# Reading a Nanobody Interface on a Putative Holliday Junction Resolvase

Target, a putative Holliday junction resolvase: MIPPEYAYDILAIDPGTDTLGASLLRLDVRVEDIELLYAGTWHASRRYDPDGDIALGYGNRAARIQEHRRSLTTLLQEYQPQAVACETPFIGRFKQSGMALSELFSAIQTTVIDFDPTVSFLGVDNRSAKRAVGIMTSRVGKDDVRQKVLNLMNITPRNGVVLANLDEHAIDSIAVGYFAAELLFEEWRILDDHRNGKVGTKRR

Starting nanobody (VHH): QLQLVESGGGLVQAGGSMRLSCAASGSTNLDTMGWHRQAPGKQRELVAAIFLGLTSYDDSVKGRFTISRDNTKNTVYLQMNSLKVEDTAVYYCARTKSLGRDPDYWGQGTQVTVSS

The predicted pose of the binder on its target:
């Protein structure tokens, strides 16, 4: 178990219009280890009520976004993280999917603020998440991300999480969370170097 | 654009408390914010730092000082309790860019004097 003063919990989100990939990473900042306490995929397209007031009054996209907010609130209440790391939307050409993802990203951020404004929010672009798990080339397939995540040496699944059984959305959320974890580990090392002065410091 | 304005310093008796504030207009939540101090004749030293809620303290102030950040006001605080004469210094607010090793922006400083 990680001593409470060294534990830092990150809820990582891979947002999709129909799915929400999520994972909960508990960091030990002393030793740069990660416990994966939760990973899964939430399916708004299967959960919203197409005959409900929101869908009838505001449309199916709004109803799916509200279902994602409900799912996120459940995760925030369960895990009480110090930070949420959420993949930023990619907006290429003028496409409806890009606009929908931007709306969802804003809804996720607002949901975090409404839950607890002291929770930190970090946007993570797709390229950064892929590089964090060791993908250095643009010629990456889906299975490459999965294999990199499966081979991470400092992640220990907990609570019955089985990495091999996760779908691509949950896997991608772990890459998002891993980027945020590496950022926090690096910042801790820099601060620890300063605290220790010119004598030897913790490596990495 | 980035402006760091300290306030809250002054004279306080040993054993007392004081809260410093740093208005950090233009900073982002990915910046590391810190408090440094420089006592007469000494080098400026890091006292406390905060990044995304993760905090770090110099051993000499651990348990007595608390750094915090109000993201809604872009303001960083240093709560100083159980003050000692040795805490007498000019206190500076500083910003370090994410993954930077050294501060790249400094406030003007505020004097804290602890009398016995």
């Amino acid at each position: 178990m990680i001593p409470p003063e060294y534990a830092y919990d990150i809820l990582a989100i891979d947002p999709g219009t129909d799915t929400l990939g999520a994972s909960l990473l508990r960091l030990d900042v002393r030793v740069e280890d990660i416990e994966l306490l939760y990973a899964g995929t939430w399916h708004a397209s299967r959960r919203y009520d197409p005959d409900g007031d929101i869908a009838l009054g505001y449309g199916n996209r709004a109803a799916r976004i509200q279902e994602h907010r409900r799912s996120l609130t459940t995760l925030l209440q369960e895990y009480q993280p110090q930070a949420v790391a959420c993949e930023t939307p990619f907006i290429g050409r003028f496409k409806q999917s890009g606009m929908a993802l931007s709306e969802l990203f804003s809804a996720i951020q607002t949901t975090v603020i409404d839950f607890d404004p002291t929770v930190s929010f970090l946007g993570v672009d797709n390229r950064s998440a892929k590089r964090a798990v060791g993908i250095m080339t643009s010629r990456v397939g889906k299975d490459d991300v999965r294999q990199k995540v499966l081979n991470l040496m400092n992640i220990t699944p907990r609570n019955g999480v089985v990495l091999a059984n996760l779908d691509e959305h949950a896997i991608d959320s772990i890459a998002v969370g891993y980027f945020a974890a590496e950022l926090l580990f690096e910042e801790w090392r820099i601060l620890d170097d300063h605290r220790n002065g010119k004598v030897g410091t913790k490596r990495r | 654009q980035l402006q760091l304005v300290e306030s809250g310093g002054g004279l306080v008796q040993a054993g007392g408390s004081m809260r410093l504030s740093c208005a950090a207009s233009g900073s982002t939540n990915l910046d590391t914010m810190g408090w440094h101090r420089q006592a007469p004749g000494k080098q400026r030293e890091l006292v406390a730092a905060i990044f995304l809620g993760l905090t770090s303290y110099d051993d000499s102030v651990k348990g007595r000082f608390t750094i915090s950040r109000d993201n809604t006001k872009n303001t960083v605080y240093l709560q100083m309790n159980s003050l000692k004469v040795e805490d007498t210094a000019v206190y500076y607010c500083a910003r370090t860019k994410s993954l930077g090793r050294d501060p790249d922006y400094w406030g003007q400083g505020t004097q804290v004097t602890v009398s016995s």

The site combines a helical stretch of the target, from Leu183 to Lys198, with nearby loops and the strands carrying Tyr8 and Ser120 to Gly123. Numbering is sequential along each chain and follows no antibody scheme. All structures and outcomes here are computed, not measured. Each mutant is built on and compared with the current lead, initially the starting nanobody.

## CDR2 against the helix and strands

Q: Which direction does predicted binding move with L54T?

A: Sharply downward. The binder's Leu54 rests against target Tyr8, Leu184 and Trp188, and the mutant cannot be placed reliably. Threonine is shorter and partly polar, so it probably covers this hydrophobic patch poorly.

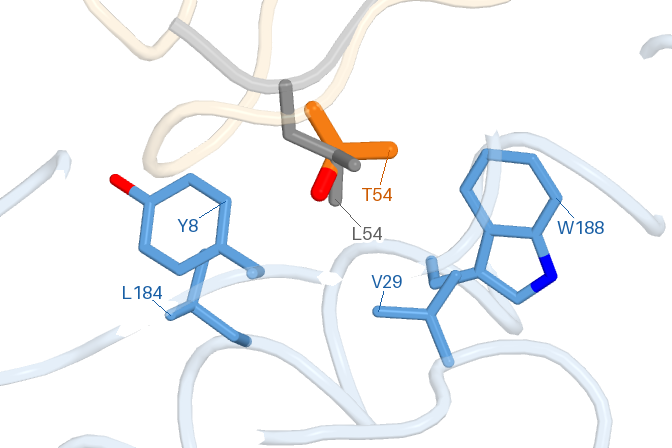
L54T laid onto the lead's pose, with the old side chain gray, the new one orange, and target Tyr8, Val29, Leu184 and Trp188 blue. Only one of the repeated predictions is pictured each time, with dashes for its possible hydrogen bonds; only those that persist from model to model count as bonds in the text.

Q: Is the L54I mutant predicted to be a weaker or stronger partner for the target?

A: Weaker, it appears, and its pose is uncertain. Isoleucine keeps leucine's size and hydrophobicity but branches nearer the backbone, which suggests that shape also matters on this patch.

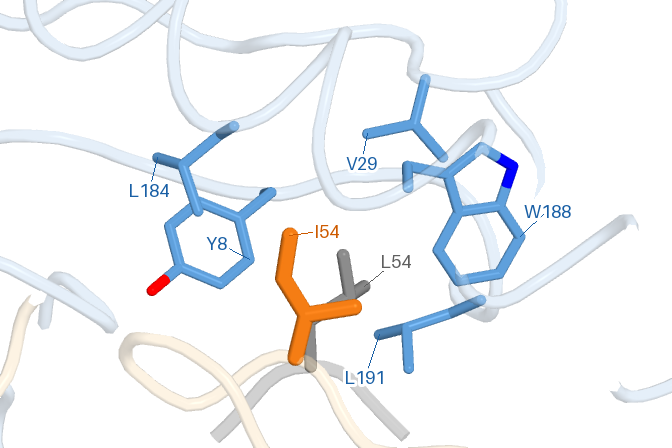
L54I beside target Tyr8, Val29, Leu184, Trp188 and Leu191.

Q: Imagine a binder that differs from the current lead only by F51Q. How would its affinity compare?

A: Its predicted affinity is much lower. The binder's Phe51 lies on target Leu183, Leu184 and Glu187, while glutamine yields no dependable pose. A flexible, polar amide is probably a poor substitute for a broad ring over two leucines.

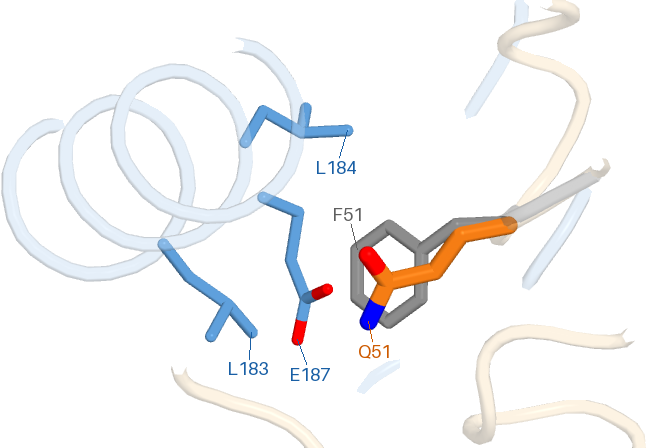
F51Q laid onto the lead's pose, with target Leu183, Leu184 and Glu187.

Q: Which way does S56P shift modelled binding?

A: Downward. The binder's Ser56 touches target Leu191, and proline leaves the placement in doubt. Proline restricts the backbone and lacks an amide hydrogen, so it may distort CDR2.

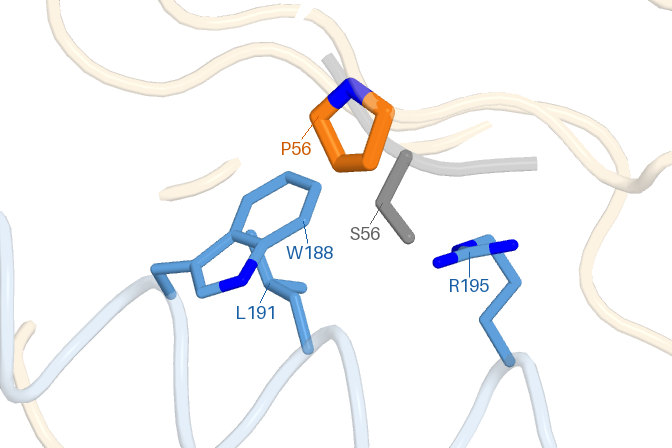
S56P near target Trp188, Leu191 and Arg195.

Q: Does L52V make a weaker or stronger partner?

A: A much weaker one, by prediction. The binder's Leu52 leans on target Ser120, and its backbone hydrogen-bonds to target Tyr8. No trustworthy complex emerges with valine, whose shorter, beta-branched side chain may disturb both interactions.

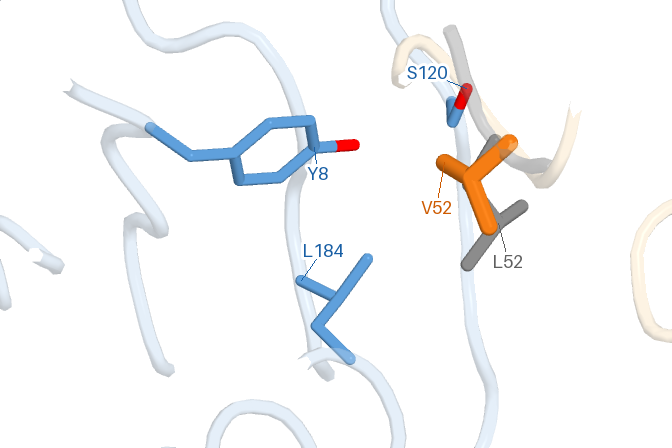
L52V laid onto the lead's pose, with target Tyr8, Ser120 and Leu184.

## CDR3 and CDR2 along the helix

Q: Suppose D102A is the only change to the current lead. How would affinity compare?

A: Computed affinity is far lower. Asp102, in the binder's CDR3, only grazes target His194, yet the alanine mutant has no reliable pose. That faint contact does not explain so large a loss.

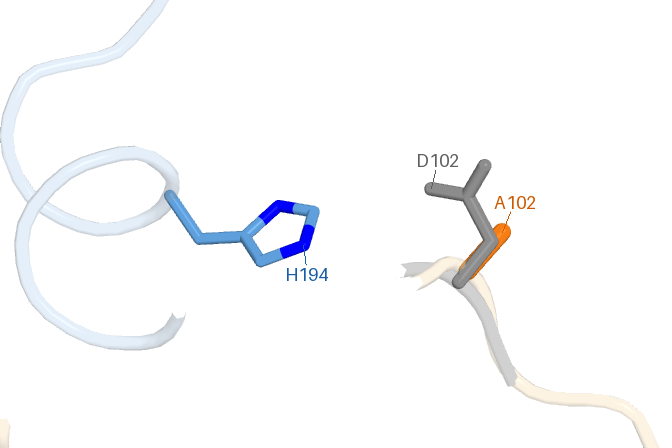
D102A laid onto the lead's pose, with target His194.

Q: Which direction does predicted binding move with S56Y?

A: Upward, and this mutant becomes the current lead. Where serine meets only target Leu191, the binder's Tyr56 also reaches target Trp188. The larger aromatic side chain probably buries more of the helix's hydrophobic face.

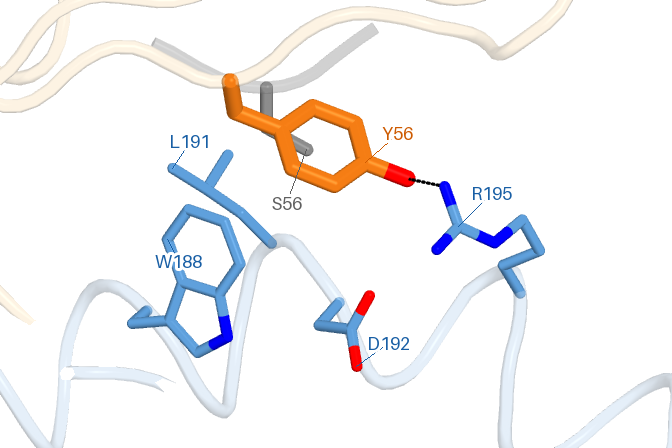
S56Y beside target Trp188, Leu191, Asp192 and Arg195.

## CDR2 and CDR1 beside the strands

Q: Is the L52S/L54F mutant a weaker or stronger partner?

A: Much weaker, according to the prediction. In the current lead, Leu52 makes backbone hydrogen bonds to target Tyr8 and Ser120, while Leu54 nestles among target Tyr8, Val29, Leu184 and Trp188. The mutant's placement is unresolved. Serine may leave a gap and phenylalanine may crowd its neighbours, but this pair cannot separate their effects.

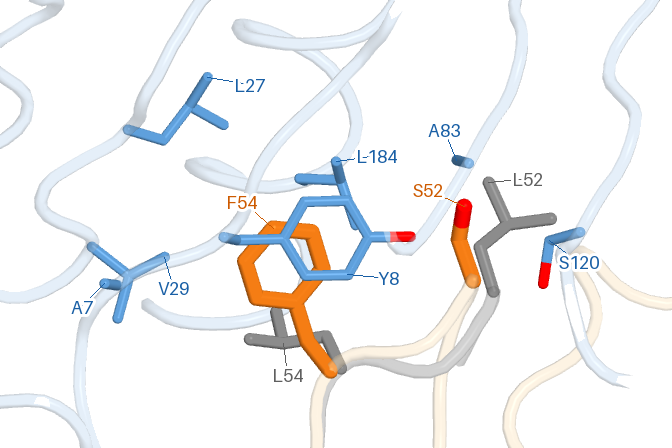
L52S/L54F laid onto the lead's pose, with target residues including Tyr8, Val29, Ser120 and Leu184.

Q: Imagine the current lead, now carrying Tyr56, altered only by L54T. How would its affinity compare?

A: Predicted affinity is again far lower. Threonine gives no convincing pose in place of leucine's hydrophobic contacts. The extra packing from the binder's Tyr56 apparently cannot compensate.

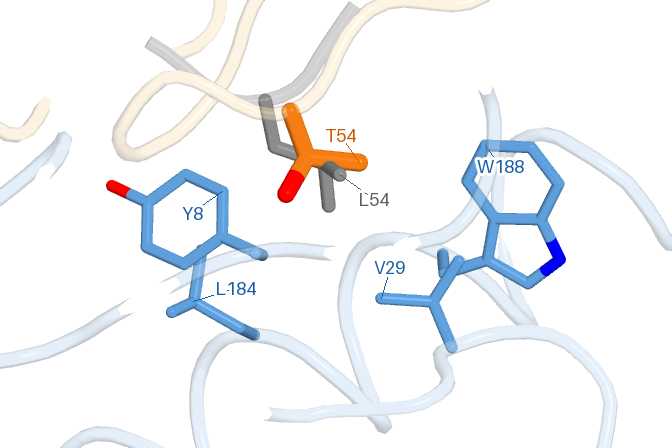
L54T laid onto the lead's pose, with target Tyr8, Val29, Leu184 and Trp188.

Q: Which way does computed binding move with N29S?

A: Upward, so N29S joins S56Y in the current lead. Asn29, in the binder's CDR1, hydrogen-bonds to the backbone of target Phe121, whereas serine only brushes that residue. The contacts do not explain the gain, though they suggest this bond is dispensable.

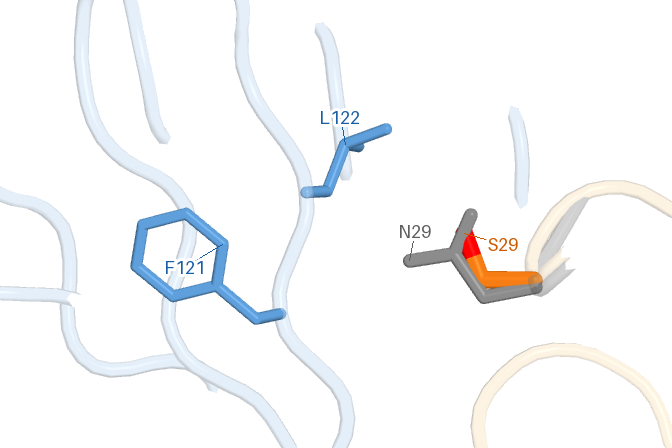
N29S near target Phe121 and Leu122.

Q: Does G53Y/L54V give a weaker or stronger partner?

A: A far weaker one is predicted. The backbone of the binder's Gly53 hydrogen-bonds to target Ser120, and its neighbour Leu54 covers the hydrophobic patch. The mutant cannot be positioned with confidence. Tyrosine may strain a turn that suits glycine, and valine may fall short of the patch, but neither mutation is tested alone.

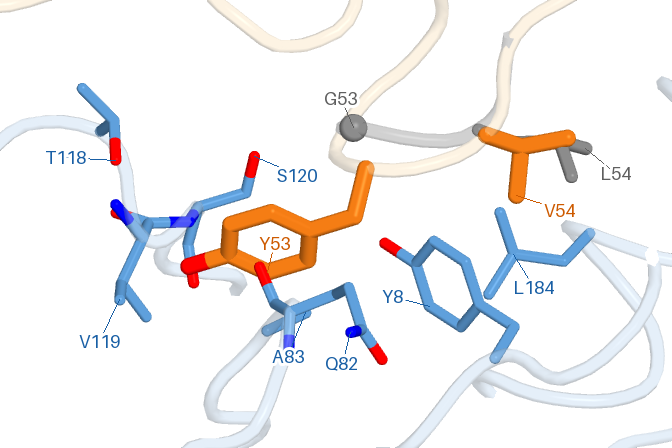
G53Y/L54V laid onto the lead's pose, with target residues including Tyr8, Gln82, Ser120 and Leu184.

Q: Picture the current lead with L52W as its only difference. How would affinity compare?

A: Modelled affinity is much lower. The binder's Leu52 sits against target Ser120 and bonds through its backbone to that residue and target Tyr8, while tryptophan leaves the pose uncertain. Since the smaller valine also fares badly, this position seems to need a close fit.

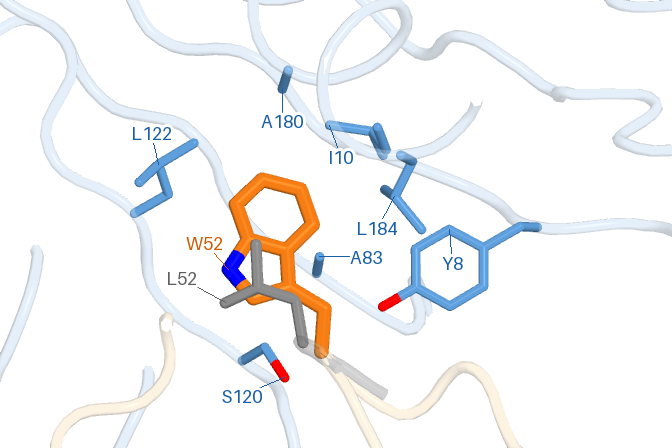
L52W among target residues including Tyr8, Ser120, Leu122 and Leu184.

## The CDR1 and CDR3 flanks

Q: Which direction does predicted binding move with S29Y/D102E?

A: Upward, and both mutations enter the current lead. The binder's Tyr29 restores the hydrogen bond to the backbone of target Phe121, while Glu102 keeps the negative charge and still only skims target His194. Elsewhere, the binder's Tyr56 gains a hydrogen bond to target Asp192. The new bonds may help, but neither mutation can be credited separately.

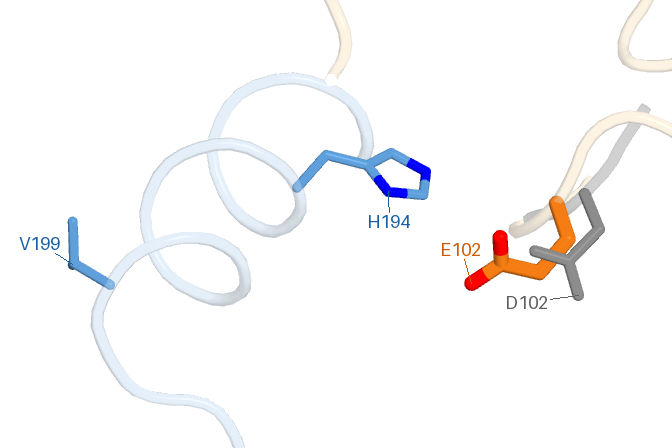
D102E near target His194 and Val199.

## CDR2 on the hydrophobic face

Q: Is the single L54F mutant a weaker or stronger partner?

A: It is predicted to be much weaker. The binder's Leu54 fits among target Tyr8, Val29, Leu184 and Trp188, whereas phenylalanine produces no reliable arrangement. The rigid ring may be too bulky. As with isoleucine, hydrophobicity alone seems insufficient.

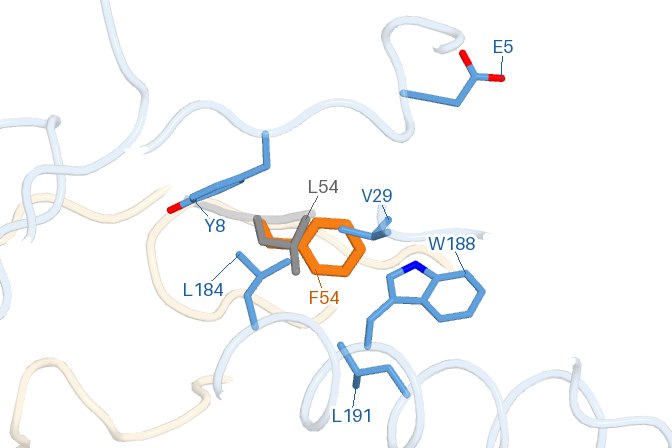
L54F among target residues including Tyr8, Val29, Leu184 and Trp188.

Q: Imagine a version that differs from the current lead only by A49L. How would its affinity compare?

A: Its expected affinity is far lower. The binder's Ala49 already meets target Leu191 with just a methyl group, and the mutant's pose is doubtful. There is probably too little room for leucine.

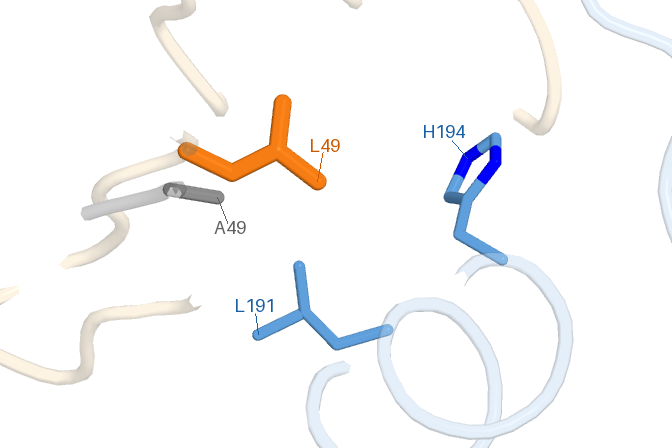
A49L beside target Leu191 and His194.

Q: Which way does F51E/D58N move modelled binding?

A: Steeply downward. In the current lead, Phe51 covers target Leu183, Leu184 and Glu187, and Asp58 forms a salt bridge with target Lys198. The mutant has no dependable placement. Glutamate would bring negative charge to a hydrophobic, acidic spot, and asparagine would give up the ion pair. The F51Q result suggests that losing the ring could be enough, while the share of D58N is unknown.

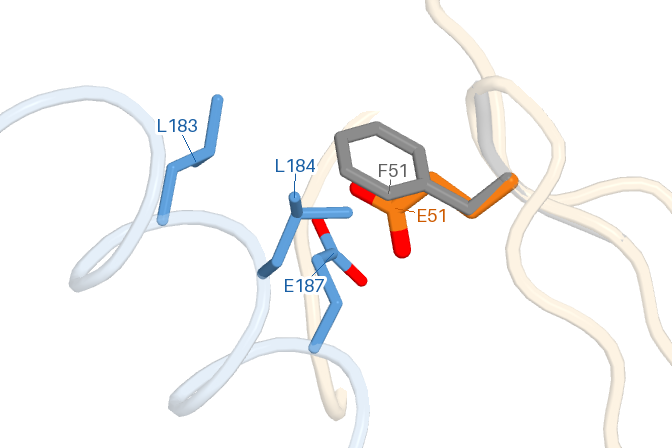
F51E laid onto the lead's pose, with target Leu183, Leu184 and Glu187.

## The whole interface

The best design overall differs from the start by N29Y/S56Y/D102E. It is predicted to bind far better than the start, and its interface is modelled with confidence.

Its sequence: QLQLVESGGGLVQAGGSMRLSCAASGSTYLDTMGWHRQAPGKQRELVAAIFLGLTYYDDSVKGRFTISRDNTKNTVYLQMNSLKVEDTAVYYCARTKSLGREPDYWGQGTQVTVSS

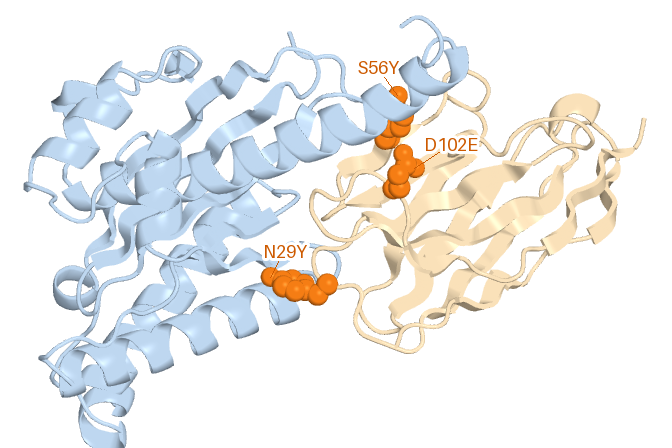
The whole final complex, with the target pale blue, the binder pale orange, and the side chains changed by N29Y/S56Y/D102E as orange spheres.

The predictions favor a closely fitted hydrophobic CDR2. That means a small Ala49 against target Leu191, an aromatic Phe51 over target Leu183 and Leu184, and leucine's particular shape at positions 52 and 54. Position 56 benefits from tyrosine, which in the final design lies on target Trp188 and Leu191 and hydrogen-bonds to target Asp192 and Arg195.

On the binder's flanks, the favored pairing is Tyr29 with Glu102. The binder's Thr32, Ser98 and Leu99 engage target Glu187, while its Asp58, Asp59 and Arg101 form salt bridges with target Lys198, Arg195 and Asp193, respectively. No mutant isolates these supporting contacts.

The predictions argue against polar replacements at binder positions 51 and 54, beta-branched or aromatic substitutes for the leucines at 52 and 54, extra bulk at 49, proline at 56, and alanine in place of the acidic residue at 102.